Designing a nanobody against a DUF3224 protein

A methionine, set in a loop with several acidic residues, marks the site studied here. The target is a DUF3224 domain-containing protein from Hyphomicrobiales, possibly one domain of it, and the binder is a nanobody.

Target sequence: MTLYRYHLEFDGKVSPQDDMGEQMGIEAEAKVGPGFDAAIGAEGTTAKFACLVMNDMDGSFTLQGEVTLAGGTLAVSTYRPSSLEESPDTTIQHGTAECRIDSGTGSFSGASGIVTFNFTVDEDARFTDLQTGLIFIG

Starting nanobody: DVQLQESGGGLVQAGGSLRLSCAASGSLDDALAVGWWRQAPGKEREFVARIIPRRIKFLADSVKGRFTISIDSAENTLALQMNRLKPEDTAVYYCFAYYRDEYWGQGTQVTVSS

Here is the predicted structure of the unmutated complex.
Amino acid sequence: MTLYRYHLEFDGKVSPQDDMGEQMGIEAEAKVGPGFDAAIGAEGTTAKFACLVMNDMDGSFTLQGEVTLAGGTLAVSTYRPSSLEESPDTTIQHGTAECRIDSGTGSFSGASGIVTFNFTVDEDARFTDLQTGLIFIG
Amino acid sequence: DVQLQESGGGLVQAGGSLRLSCAASGSLDDALAVGWWRQAPGKEREFVARIIPRRIKFLADSVKGRFTISIDSAENTLALQMNRLKPEDTAVYYCFAYYRDEYWGQGTQVTVSS
């Protein structure tokens, strides 16, 4: 069994996918730093994250998305309640999400594991996420 | 049920400013979405501005840079600041809030004269 690990800082934007904001889209990118496996990416390569967020009336949400790394993609979805709350800076909301790896492609074929999000969204819809992943193959 | 009531509409000259306000009986901070739509005579109702999820602000392209949307949590009111108004901004402006269902105000008329 092979284990890949990553931690990446994604920056991007949130956009509404319907009139009421029940569905939101996120598209973001990260630059890969030094010291990761080639399947994660060489230093300076671009990783991508895109997802659909489904907001609930109680302020929680679910997420279904895709992480694109040098070696392939990971399909991810929330498996626990997530949160989005006002931060101590009232112009910034912050939150967390825990996602299961549902499947992968390329180097990540047969992948399972967890991706976690620790993120902010500001009033201009800027998204910043300290994302970590544990990817198990085999 | 949530009750919404707009105020601040009226007649203004082109280039002028107006501030619309919407008082709500339920907490606006608890809504999934709050915002403003407008309808001119003979036209479909169109999006103007909204806040979702609770703090992210989106404005229609036609009003970006001219209109500002905000919530006053202390007064529990939703505001729309409209600057550099144009005749094409003439419409009835509706406040809305979304919790489990959509709630709409009665509308307030904004008329922008040349």

All structures are modelled, and every gain, loss or lack of change is a computational estimate, not a measurement. Residues are numbered sequentially along each chain, without an antibody numbering scheme. Each mutant is made from the running best, initially the starting nanobody, and replaces it only if the predicted effect is positive.

1. What happens when Y99N and R100P are combined in CDR3? The predicted effect is negative. The binder's Tyr99 and Arg100 only graze the target's Met57, yet the mutant has no reliable docked position. Proline may constrain the loop, but neither substitution is tested alone.

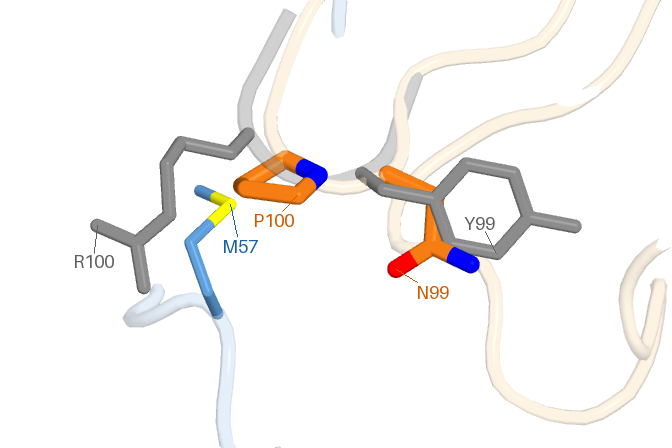
Y99N and R100P laid onto the earlier design's pose near target Met57, with old side chains gray, new ones orange and target residues blue. Each close-up shows one of several predicted models, with close polar atoms joined by dashes; the text counts only contacts that most of the models share.

2. How does the CDR3 pair R100I and E102Y fare? It has a strongly negative predicted effect. Arg100 hardly reaches the target, while Glu102 packs against the target's Met20. The mutant cannot be placed with confidence. A bulky ring might crowd that methionine, although either substitution could be responsible.

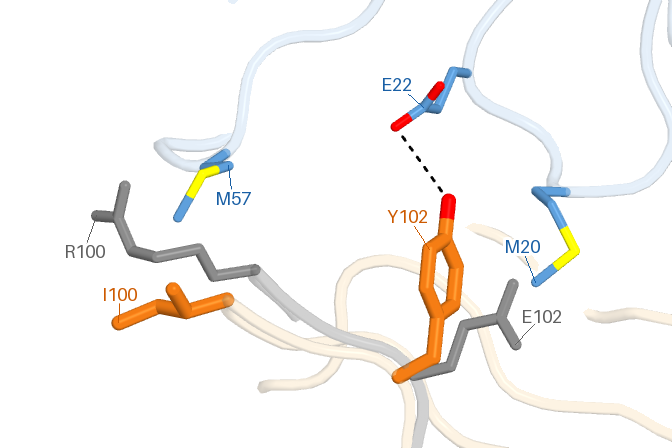
R100I and E102Y with target Met20, Glu22 and Met57.

3. What do I56S and F58W do in CDR2? Their predicted effect is strongly negative. Ile56 rests on the target's Val121 and Ala125, and Phe58 on its Ser15, Pro16, Met24 and Ala125. Shrinking one side chain while enlarging the other plausibly spoils the fit to this largely nonpolar patch, and the binding mode becomes uncertain.

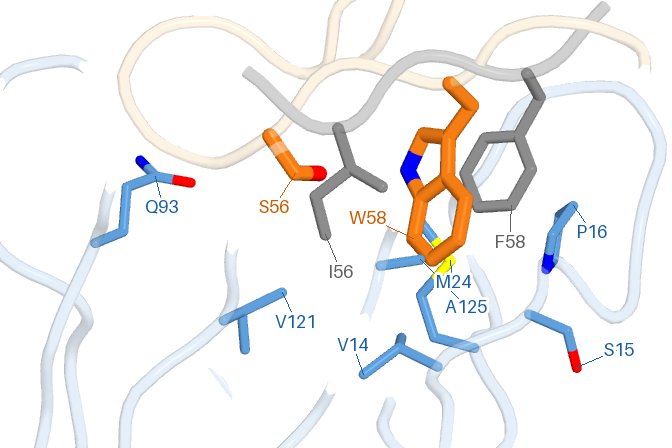
I56S and F58W with target residues including Pro16, Met24, Val121 and Ala125.

4. What follows from Y99R alone? The predicted effect is neutral, so the running best stays. Tyrosine brushes the target's Met57, and arginine makes no lasting contact. This CDR3 side chain seems to contribute little to the interface.

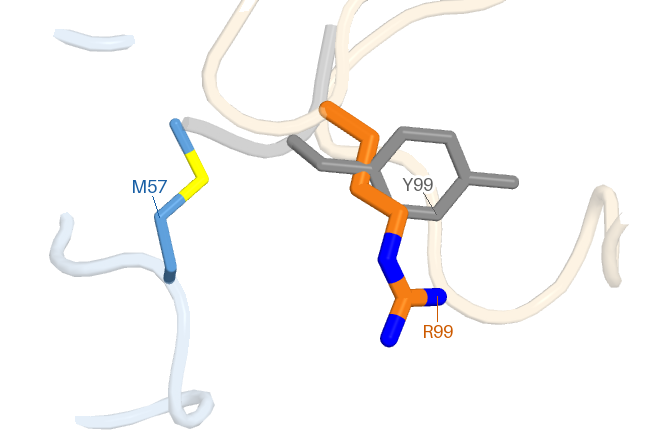
Y99R beside target Met57.

5. What does I52T do in CDR2? The predicted effect is large and negative. Ile52 lies against the target's Pro16, Met20 and Gly21, whereas the threonine mutant finds no dependable pose. Threonine keeps the branched shape but is smaller and more polar, which probably suits this nonpolar contact poorly.

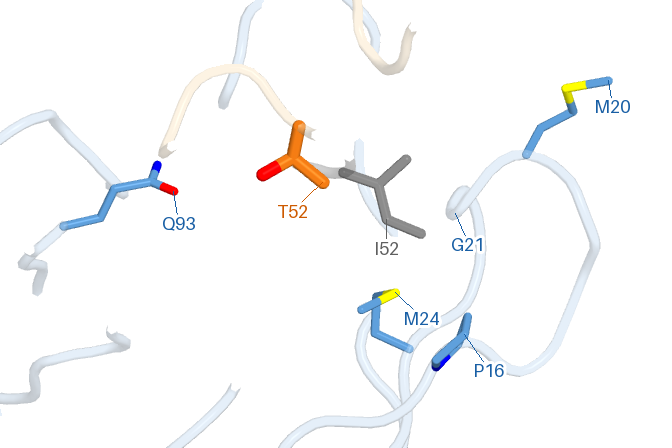
I52T laid onto the earlier design's pose, with target Pro16, Met20, Gly21, Met24 and Gln93.

6. How do L32K in CDR1 and F58I in CDR2 work together? The prediction shows a strongly negative effect. Leu32 packs on the target's Glu22 and Met57, and Phe58 covers the patch around its Pro16 and Met24. Adding a charge at one position and removing a ring at the other leaves the docking unresolved, with no way to divide the blame from this mutant.

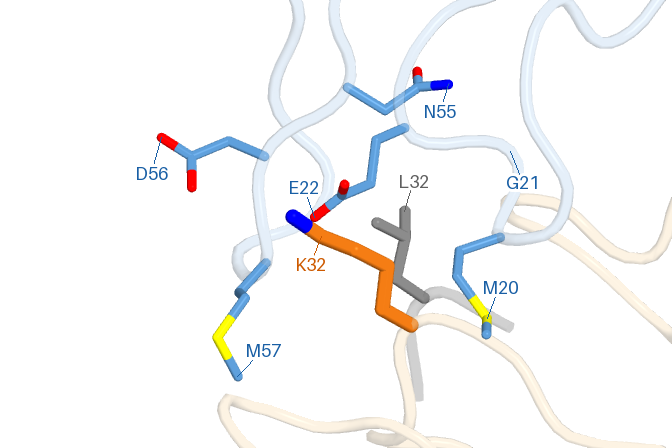
L32K with target residues including Glu22, Asn55 and Met57.

7. What comes of Y98R in CDR3? A large negative effect is predicted. Tyr98 packs against the target's Met20 and Glu22 and hydrogen-bonds to that glutamate. Arginine could in principle pair with the acid, but no convincing complex emerges. The combination of ring and hydroxyl appears more useful here than an opposite charge.

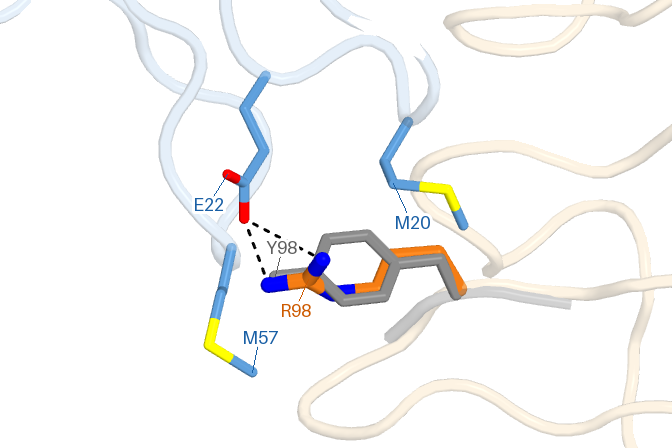
Y98R with target Met20, Glu22 and Met57.

8. What if I52L in CDR2 accompanies Y99E in CDR3? The predicted effect is negative. Ile52 sits on the target's Pro16, Met20 and Gly21, Tyr99 skims its Met57, and the mutant's placement is unclear. Leucine's different branching may fit less well, or the new glutamate may be repelled by this acidic region.

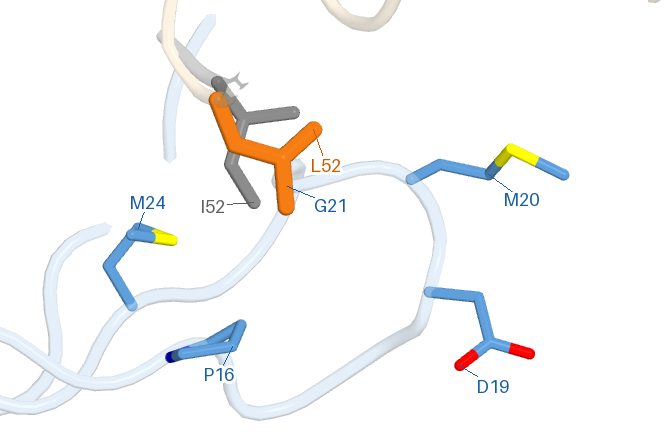
I52L with target Pro16, Asp19, Met20, Gly21 and Met24.

9. How does L32R fare in CDR1? Its predicted effect is strongly negative. Leucine's packing on the target's Glu22 and Met57 gives way to an uncertain pose. Despite the nearby acid, the position seems to need a compact nonpolar side chain.

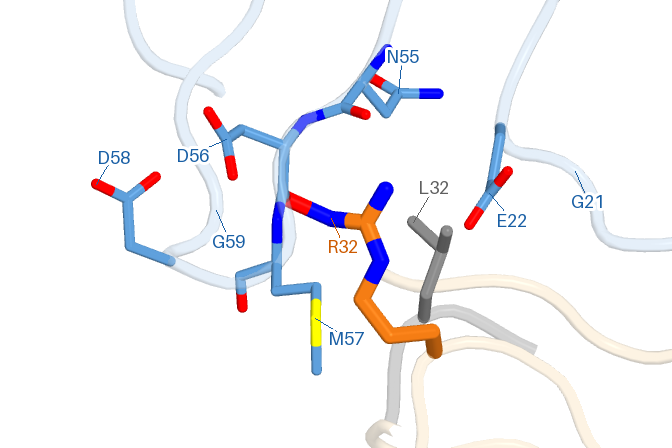
L32R with target residues including Glu22, Asp56, Met57 and Asp58.

10. What does I56L do in CDR2? The effect is predicted to be negative. Ile56 packs on the target's Val121 and Ala125, while the leucine mutant cannot be docked reliably. The two side chains match in size and are similarly hydrophobic, so shape probably matters here.

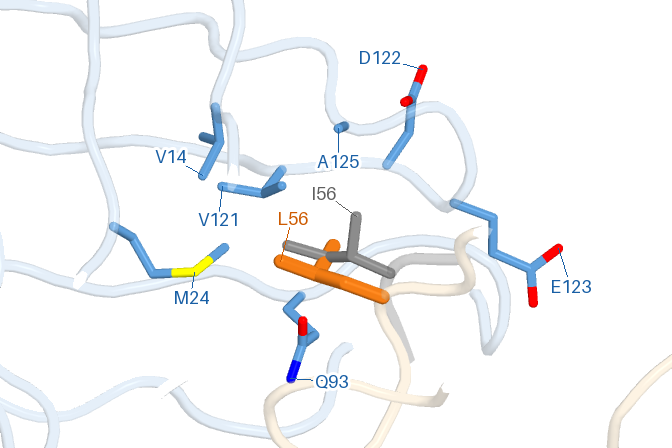
I56L with target residues including Val121, Glu123 and Ala125.

11. What results from D29Y in CDR1? The predicted effect is positive, and this mutant becomes the running best. Neither aspartate nor tyrosine holds a steady contact with the target, although the binder's Leu32 now also packs on the target's Gly21. The benefit may be indirect, through loop shape or reduced negative charge, and the contacts do not settle it.

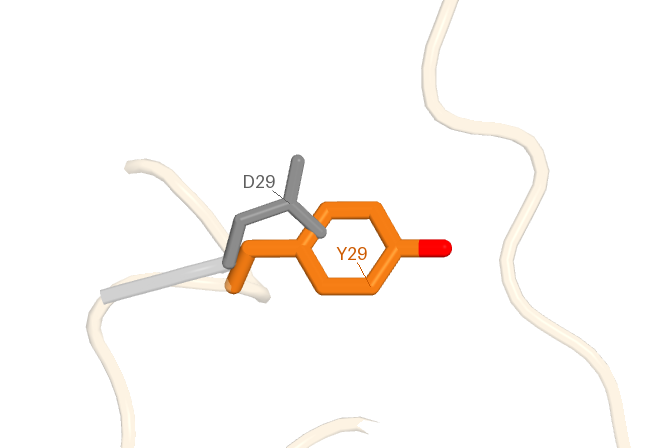
D29Y, with no target residue close enough to be drawn.

12. What happens with L32E in CDR1 and F96G in CDR3? Together they have a large negative predicted effect. Leu32 lies on the target's Gly21, Glu22 and Met57, and Phe96 on its Met20. The mutant has no trustworthy pose. Placing an acid beside an acid and removing a side chain from the methionine could each do harm.

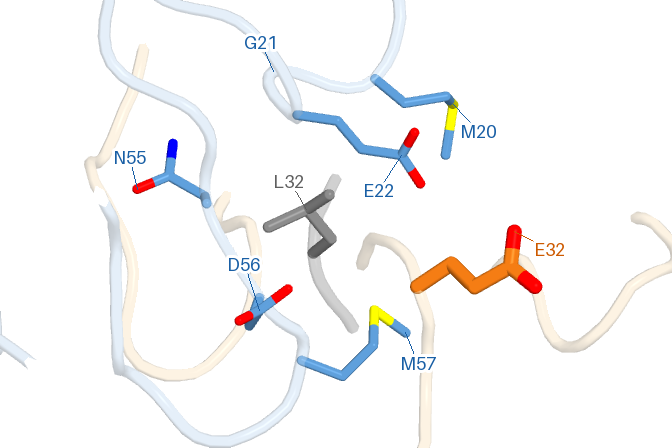
L32E with target residues including Gly21, Glu22 and Met57.

13. What does P53K do in CDR2? The predicted effect is strongly positive, and the substitution joins D29Y in the running best. Proline offers a backbone hydrogen bond to the target's Gln93. Lysine keeps it, packs on the target's Asn55 and Leu84, and hydrogen-bonds to Asn55 and the backbone of Gly59. The binder's Leu32 also gains packing on that asparagine. Lysine's long chain and terminal amine apparently reach partners that proline cannot.

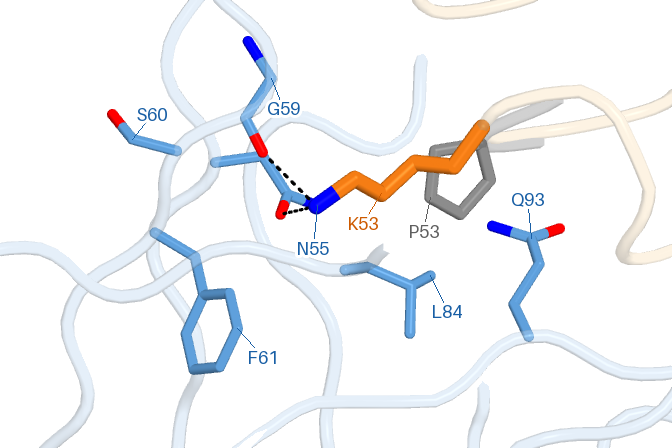
P53K with target residues including Asn55, Gly59, Leu84 and Gln93.

14. How does Y99I fare in CDR3? The predicted effect is negligible, and the substitution is not kept. Isoleucine, like tyrosine, only grazes the target's Met57. Together with Y99R, this suggests a tolerant position at the edge of the interface.

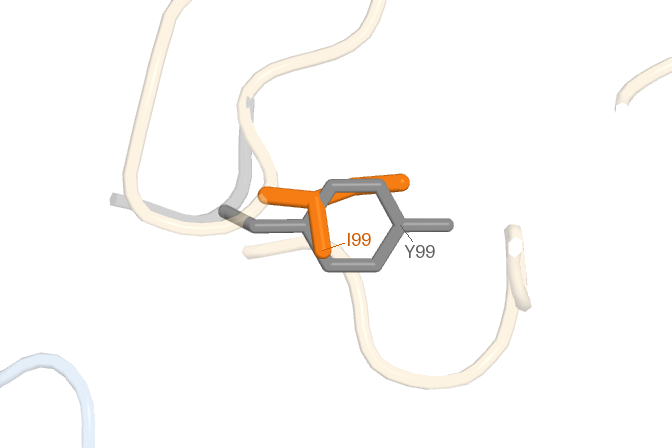
Y99I, with no target residue close enough to be drawn.

15. What comes of pairing F96L with R100G in CDR3? A positive effect is predicted, and both enter the running best. Leucine retains phenylalanine's packing on the target's Met20. Arg100, which by now packs on the target's Met57, gives way to a glycine that scarcely meets it. The contacts do not explain the gain, and neither substitution can take the credit alone.

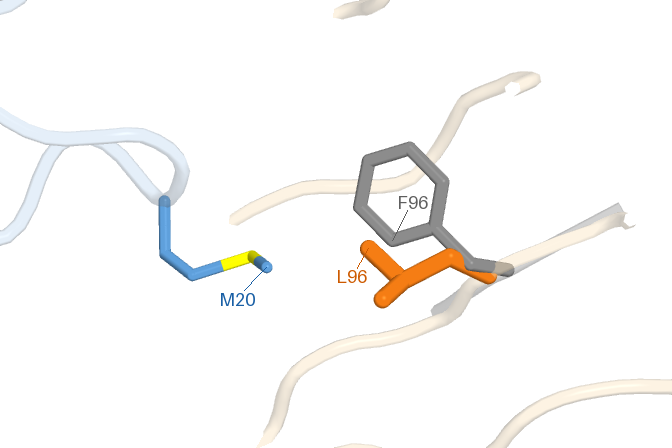
F96L beside target Met20.

16. What do Y29S and A33F do in CDR1? Their predicted effect is strongly negative. Tyr29 lightly touches the target's Glu86, Ala33 packs on its Met20, and the mutant's docking is uncertain. Phenylalanine may be too large for alanine's space, but the loss of the previously helpful tyrosine could also matter.

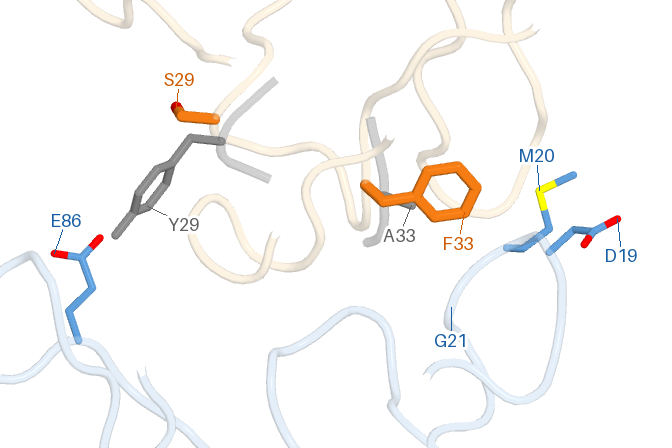
Y29S and A33F with target Asp19, Met20, Gly21 and Glu86.

17. What does L32K do by itself? The predicted effect is large and negative. Leucine packs on the target's Glu22, Asn55 and Met57, and lysine keeps only Met57. Elsewhere, the binder's Tyr98 loses its packing on that methionine, while its Phe58 gains the target's Val14. As with the other charged replacements at this CDR1 position, the likely cost is leucine's snug nonpolar fit.

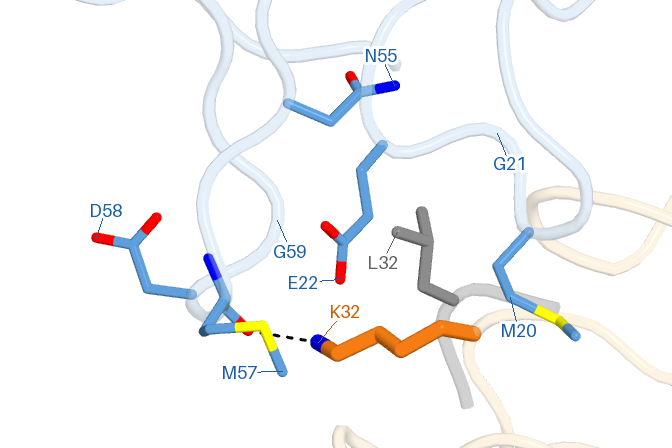
L32K with target residues including Glu22, Asn55 and Met57.

The overall best is mutant 15, which carries D29Y, P53K, F96L and R100G. Its predicted improvement over the start is large, and its interface is modelled with confidence.

Final nanobody: DVQLQESGGGLVQAGGSLRLSCAASGSLYDALAVGWWRQAPGKEREFVARIIKRRIKFLADSVKGRFTISIDSAENTLALQMNRLKPEDTAVYYCLAYYGDEYWGQGTQVTVSS

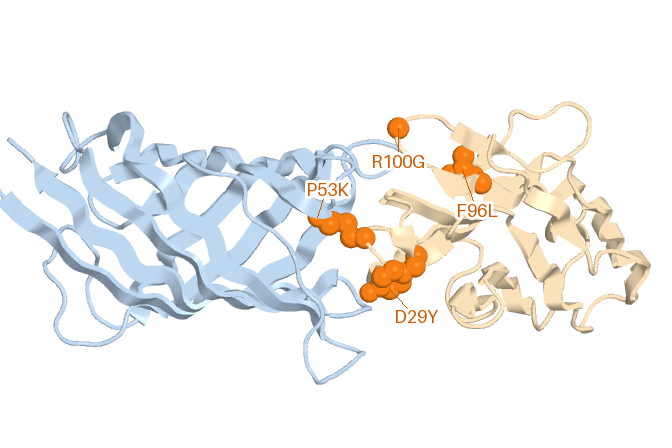
The final complex, with the target pale blue, the binder pale orange and side chains that differ from the start as orange spheres.

The predictions favor a binder that surrounds the target's Met20, here with Ala33, Leu96, Tyr98 and Glu102, with the tyrosine also hydrogen-bonding to the target's Glu22. They favor leucine at binder position 32, against the target's Glu22, Asn55 and Met57. In CDR2, Ile52, Ile56 and Phe58 cover the target's nonpolar surface around Pro16, Met24, Val121 and Ala125.

The clearest predicted gain comes from lysine at binder position 53, reaching the target's Asn55 and Gly59. Tyrosine at 29 also helps, for less evident reasons. The binder's Arg50 and Arg55 form salt bridges to the target's Asp19 and Glu86, respectively, and its Lys57 makes a backbone hydrogen bond with the target's Glu123, though none of these is varied.

The predictions argue against charge at binder position 32, arginine at 98, threonine at 52 and even leucine at 56, while position 99 tolerates arginine or isoleucine. On this acidic target, they favor positive charge where it reaches a specific partner without displacing well-fitted nonpolar packing.